# Side-chain swaps in a minibinder for a MarR family regulator

The target is a DNA-binding MarR family transcriptional regulator from Actinoplanes.

Target sequence: MSSGANPLALEKQVGYALSLASRAVVAVYRPLLTAVGLTHAQYLVMLALWQHGPMSVRRLGRLLQHDSGTLSPLLQRLEALGFVRRDRDPADQRGVTVTVTAEGYVLRSRVESIPSAVQDRLGMPVEEIEHLHAVLGDVVAVARSAASEETPR

Starting binder sequence: SILEELRRLFEKFGVEEEFWKVFLMILESLMEALENNFENGESIFRQRLNVFIEYLERKGVDDPEFIREFRKLMRRFFEEFMEELRRRR

All structures and binding effects here were predicted from computer models of the interface, not measured.

## Round 1: Gln47Met/Arg48Gln

Gln47Met/Arg48Gln, in the binder's third helix, was predicted to stabilize the complex. Met47 kept the contact with target Pro54 and also reached Thr97. Gln48 hydrogen-bonded to target Tyr105, as the arginine had, but leaned against Pro54 instead of the tyrosine. Uncharged side chains may suit the proline's nonpolar ring. The binder's second helix also gained contacts with target Gln51 and His52. Both swaps were carried forward.

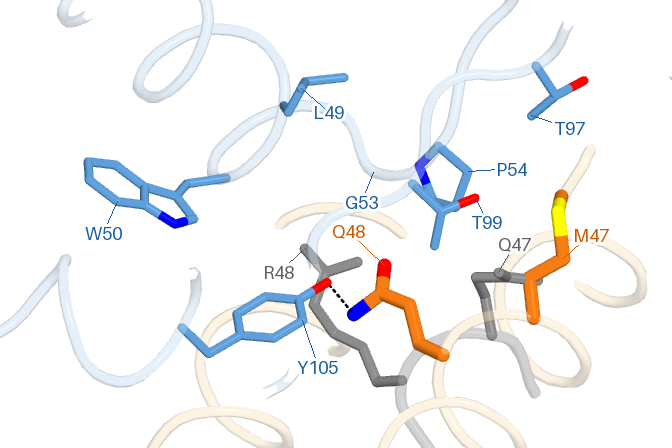
Gln47Met/Arg48Gln near target Pro54, Thr97 and Tyr105, with old side chains in gray, new ones in orange and target residues in blue. In every panel, a dashed line is a polar contact in that particular model; only those that persist from model to model count as bonds in the text.

## Round 2: Ile26Glu/Ser29Phe

For Ile26Glu/Ser29Phe, the predicted effect was strongly negative, and the binder could not be placed reliably. Both original residues, in the second helix, had rested against target Tyr105, and Ser29 had hydrogen-bonded to the backbone of target Trp50. A charge replacing a hydrophobic contact, or a ring replacing a small polar group, could have been responsible.

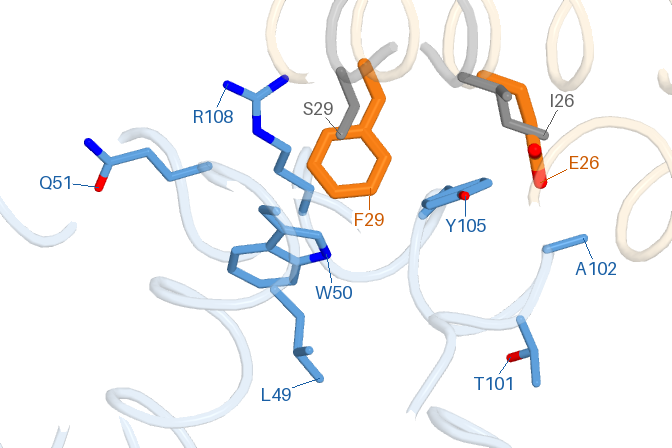
Ile26Glu/Ser29Phe beside target Trp50, Tyr105 and Arg108.

## Round 3: Ile26Arg/Arg58His

Ile26Arg/Arg58His was predicted to destabilize the complex severely, leaving no trustworthy arrangement to inspect. Binder position 26 again received a charge beside target Tyr105, this time a positive one. In the third helix, Arg58 had formed a salt bridge with target Glu103, which a shorter, mostly neutral histidine would be unlikely to maintain.

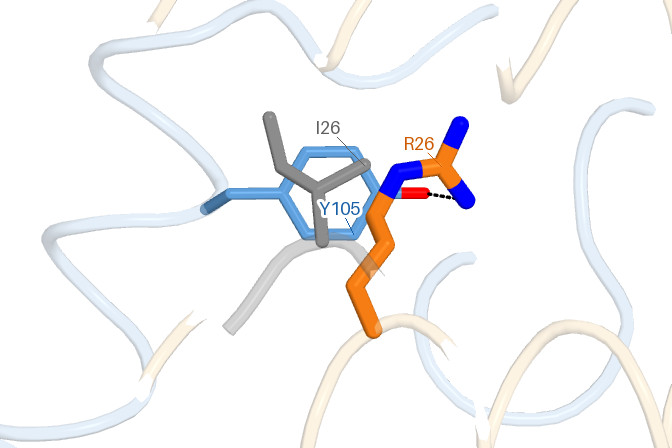
Ile26Arg next to target Tyr105.

## Round 4: Ser29Phe/Asn37Ser

The predicted effect of Ser29Phe/Asn37Ser was negative. Phe29 lay against target Tyr105 and Arg108 but lost the hydrogen bond to Trp50, and binder Glu32 lost its salt bridge to Arg108. In a binder loop, Ser37 only grazed target His52 and Arg59, where asparagine had made hydrogen bonds. New contacts elsewhere apparently did not compensate. Since Phe29 allowed a defined complex here, Glu26 probably contributed to the larger loss in round 2.

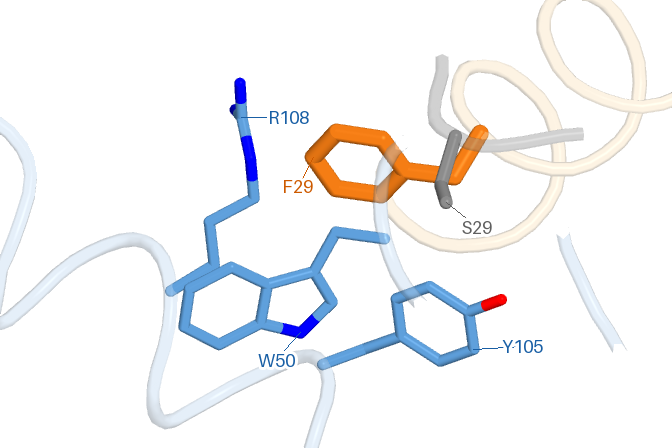
Ser29Phe among target Trp50, Tyr105 and Arg108.

## Round 5: Ser29Asn/Glu32Thr

Ser29Asn/Glu32Thr, both in the second helix, was predicted to destabilize the complex. Asn29 preserved the serine's contacts and added packing against target Trp50. Thr32, short and neutral, gave up the salt bridge to target Arg108 and scarcely reached Gln51. The missing charge pair is a plausible cause, although binder Met25, Ala33 and Asn36 also lost contacts.

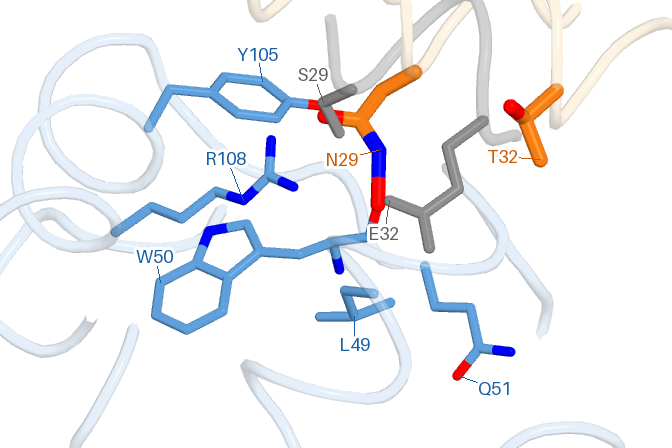
Ser29Asn/Glu32Thr with target Trp50, Gln51, Tyr105 and Arg108.

## Round 6: Asn36Ile/Val51His

Asn36Ile/Val51His also had a negative predicted effect. Ile36 touched target Gln51 and His52, but its hydrocarbon side chain could not replace the asparagine's hydrogen bond to the Gln51 backbone. In the third helix, Val51 had nestled against target Thr101 and Ala102. His51 instead met target Arg85 and hydrogen-bonded to Thr99, perhaps because the ring did not fit the valine's niche.

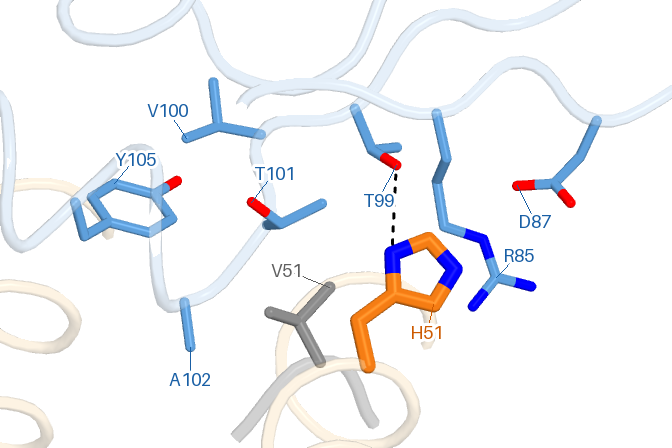
Val51His near target Arg85, Thr99, Thr101 and Ala102.

## Round 7: Ile26Tyr/Glu28Trp

A large destabilization was predicted for Ile26Tyr/Glu28Trp, and the binder's placement became uncertain. Binder Glu28 had only brushed target Arg108, so it had little contact to lose, whereas Ile26 had sat against target Tyr105. Either large aromatic ring may have crowded the second helix away from the target.

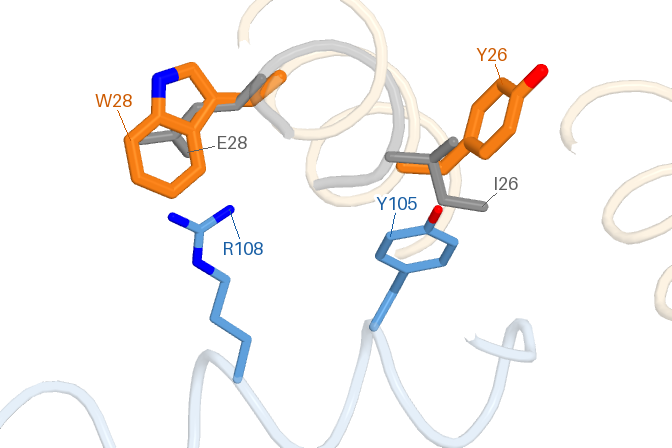
Ile26Tyr/Glu28Trp by target Tyr105 and Arg108.

## Round 8: Asn36Gln/Tyr55Arg

With Asn36Gln/Tyr55Arg, the predicted effect was sharply negative, and no dependable binding arrangement emerged. Glutamine keeps the amide of binder Asn36 but extends it by one carbon, possibly spoiling the hydrogen bond to the backbone of target Gln51. Tyr55, in the third helix, had covered target Ala102, whose methyl group offers nothing to an arginine's charge.

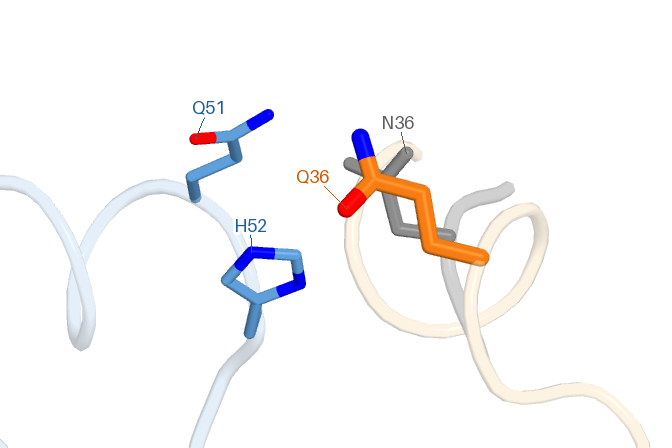
Asn36Gln beside target Gln51 and His52.

## Round 9: Met25Phe/Val51Ser

Met25Phe/Val51Ser was predicted to destabilize the complex greatly, and the model could not settle on a position for the binder. Met25, in the second helix, had touched target Val106, and a rigid ring may fit there less easily than a flexible chain. Serine at binder position 51 would offer target Thr101 and Ala102 much less nonpolar surface than valine.

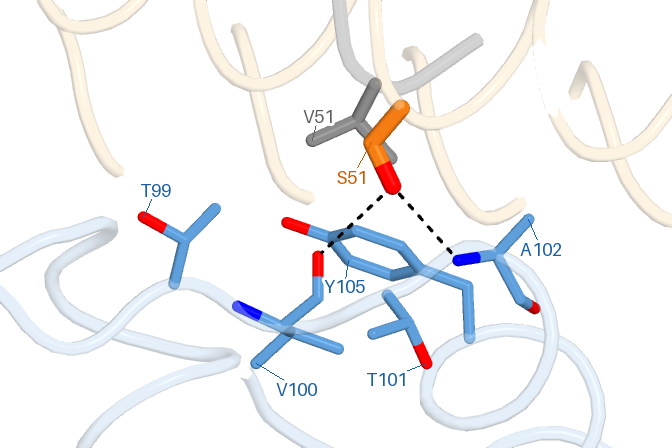
Val51Ser facing target Thr101, Ala102 and Tyr105.

## Round 10: Ile44Leu/Arg58Glu

The prediction for Ile44Leu/Arg58Glu, both in the third helix, was negative. Leu44 met target Pro54 just as isoleucine had. Glu58, however, lost the salt bridge to target Glu103 and found no lasting partner. The charge reversal seems the likelier cause, since acids repel each other, though binder Met25 also slipped off target Val106.

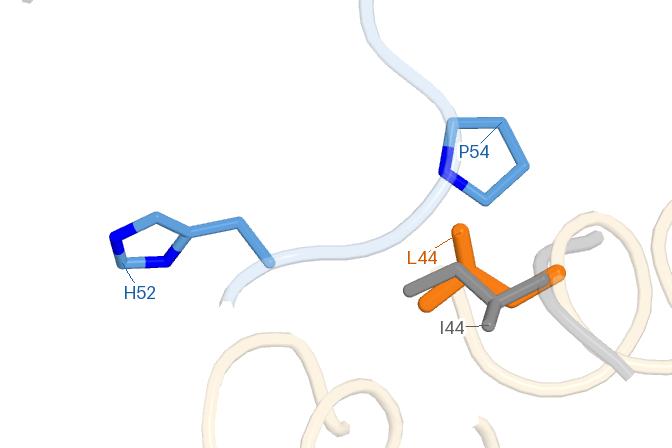
Ile44Leu near target His52 and Pro54.

## Round 11: Val51Ala/Val61Ile

Val51Ala/Val61Ile had a strongly negative predicted effect, with no credible placement of the binder. Val61 lay in a binder loop without consistent target contact, which points suspicion toward position 51. Alanine is nonpolar but probably too small to fill the space against target Thr101 and Ala102. An effect of Ile61 on the binder's own fold could not be excluded.

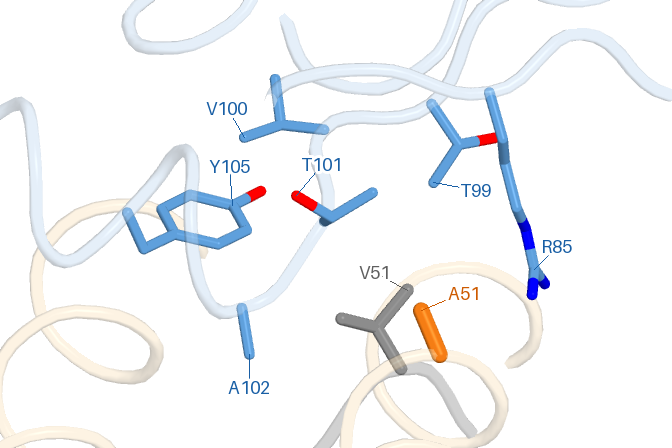
Val51Ala opposite target Thr101, Ala102 and Tyr105.

## Round 12: Gln48Tyr/Glu54Arg

Gln48Tyr/Glu54Arg was predicted to be highly destabilizing, and the resulting structure was too uncertain to interpret. Binder Glu54 had paired with Arg85 on a target strand, so the swap would set two positive charges together. Tyrosine may also have been too bulky and rigid for the site Gln48 had occupied between target Pro54 and Tyr105.

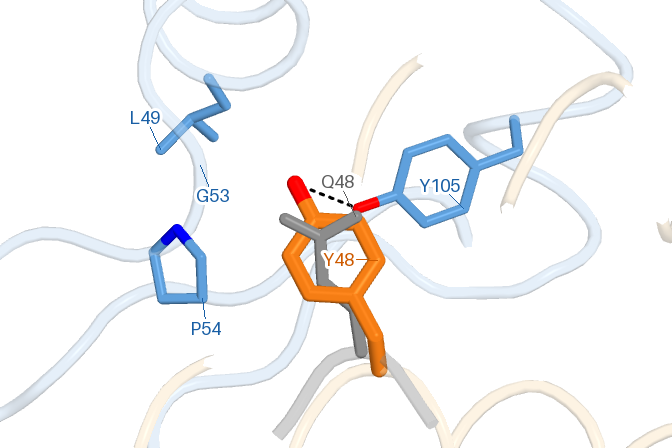
Gln48Tyr between target Pro54 and Tyr105.

## Round 13: Glu28Ile/Glu32Val

Removing two acids from the second helix with Glu28Ile/Glu32Val was predicted to destabilize the complex. Ile28 made no persistent contact, and Val32 touched target His52 in place of the glutamate's Gln51 contact and Arg108 salt bridge. Other contacts shifted, with binder Val22 and Met25 both leaving target Val106. As in round 5, the result suggested that Arg108 favors an acidic partner.

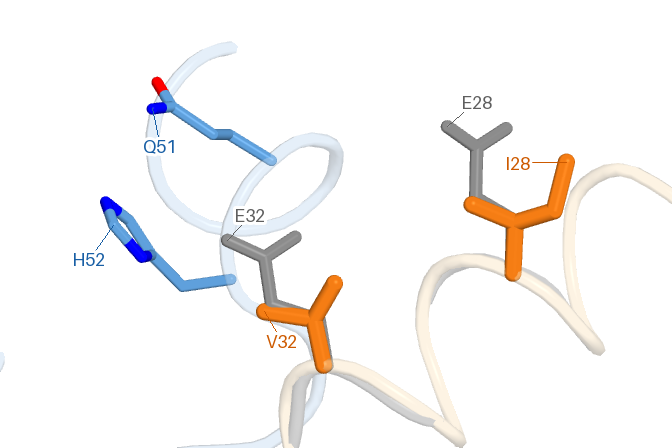
Glu28Ile/Glu32Val near target Gln51 and His52, with the old binder superimposed on the new pose.

## Round 14: Glu32Asp/Gln48Ile

Glu32Asp/Gln48Ile was predicted to stabilize the complex substantially. The shorter Asp32 let go of target Gln51 but kept the salt bridge to Arg108. Ile48 traded the hydrogen bond to target Tyr105 for nonpolar contact with it, while still touching Pro54. A compact hydrophobic group may suit the space between these rings, though neither swap was tested alone.

Binder Ser29 switched its hydrogen bond from the target's Trp50 backbone to Arg108, and Asn37 lost its bond to target Arg59, so those earlier bonds appeared dispensable. Both swaps were kept in the best design so far.

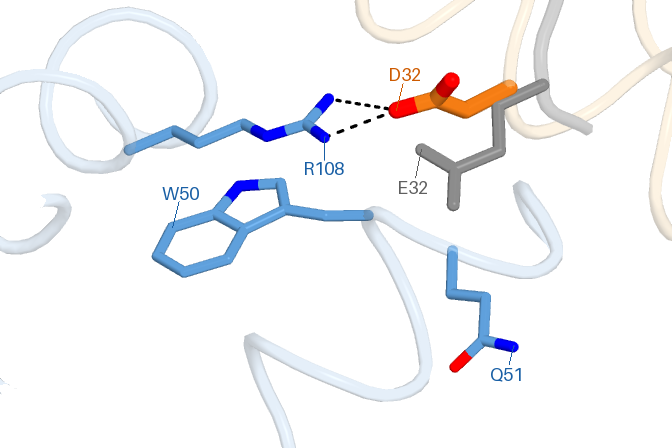
Glu32Asp with target Trp50, Gln51 and Arg108.

## Round 15: Ile26Met/Glu28Asp

The predicted effect of Ile26Met/Glu28Asp was strongly negative, despite the conservative chemistry. Ile26 had by now been touching both target Ala102 and Tyr105, and Met26 kept only the tyrosine. Asp28, like the glutamate, merely skimmed target Arg108. Binder Ser29 lost its bond to Arg108, and Ile48 lost contact with Tyr105. Isoleucine's branched shape may help seat the whole interface, although these modest changes do not fully explain so large an effect.

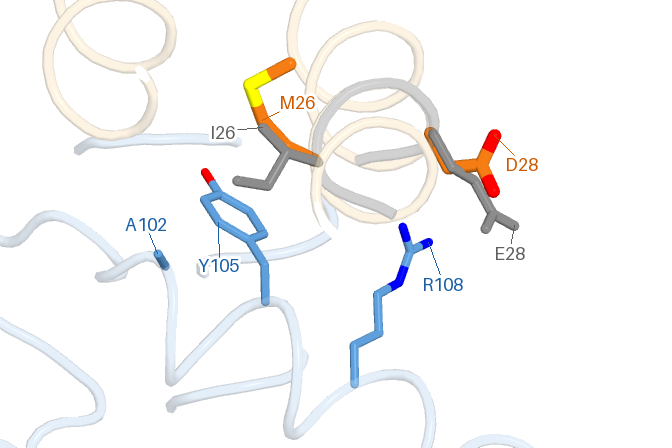
Ile26Met/Glu28Asp beside target Ala102, Tyr105 and Arg108.

## The resulting design

The best design overall came from round 14. It differed from the start by Glu32Asp/Gln47Met/Arg48Ile and was predicted, with a confidently modelled interface, to form a much more stable complex.

Final binder sequence: SILEELRRLFEKFGVEEEFWKVFLMILESLMDALENNFENGESIFRMILNVFIEYLERKGVDDPEFIREFRKLMRRFFEEFMEELRRRR

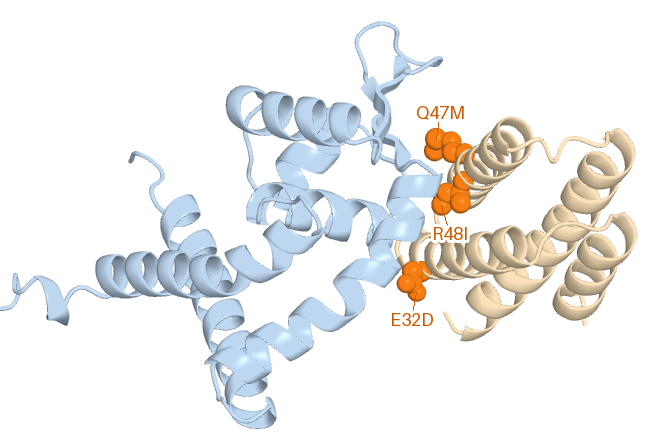
The whole final complex, with the target in pale blue, the binder in pale orange and side chains that differ from the start as orange spheres.

## What this target wants from a binder

The predictions favor closely fitted nonpolar side chains against the target helix bearing Ala102, Tyr105 and Val106. Binder Ile26 and Val51 appeared central, since every variant replacing either fared worse, with Val22, Met25 and Tyr55 completing the patch. Met47 and Ile48 extended it to target Pro54.

Around this patch, the predictions favor complementary charges: an acid at binder position 32 for target Arg108, an acid at 54 for Arg85, and arginine at 58 for Glu103. Small polar residues filled out the edge, with binder Ser29 bonding to target Arg108, Asn36 resting against Gln51, and Asn37 bonding to the His52 backbone.

The models argue against putting charges or larger rings into the nonpolar patch, shrinking Val51, and neutralizing or reversing the salt bridges. Because swaps always came in pairs, each preference for a single position remains an inference.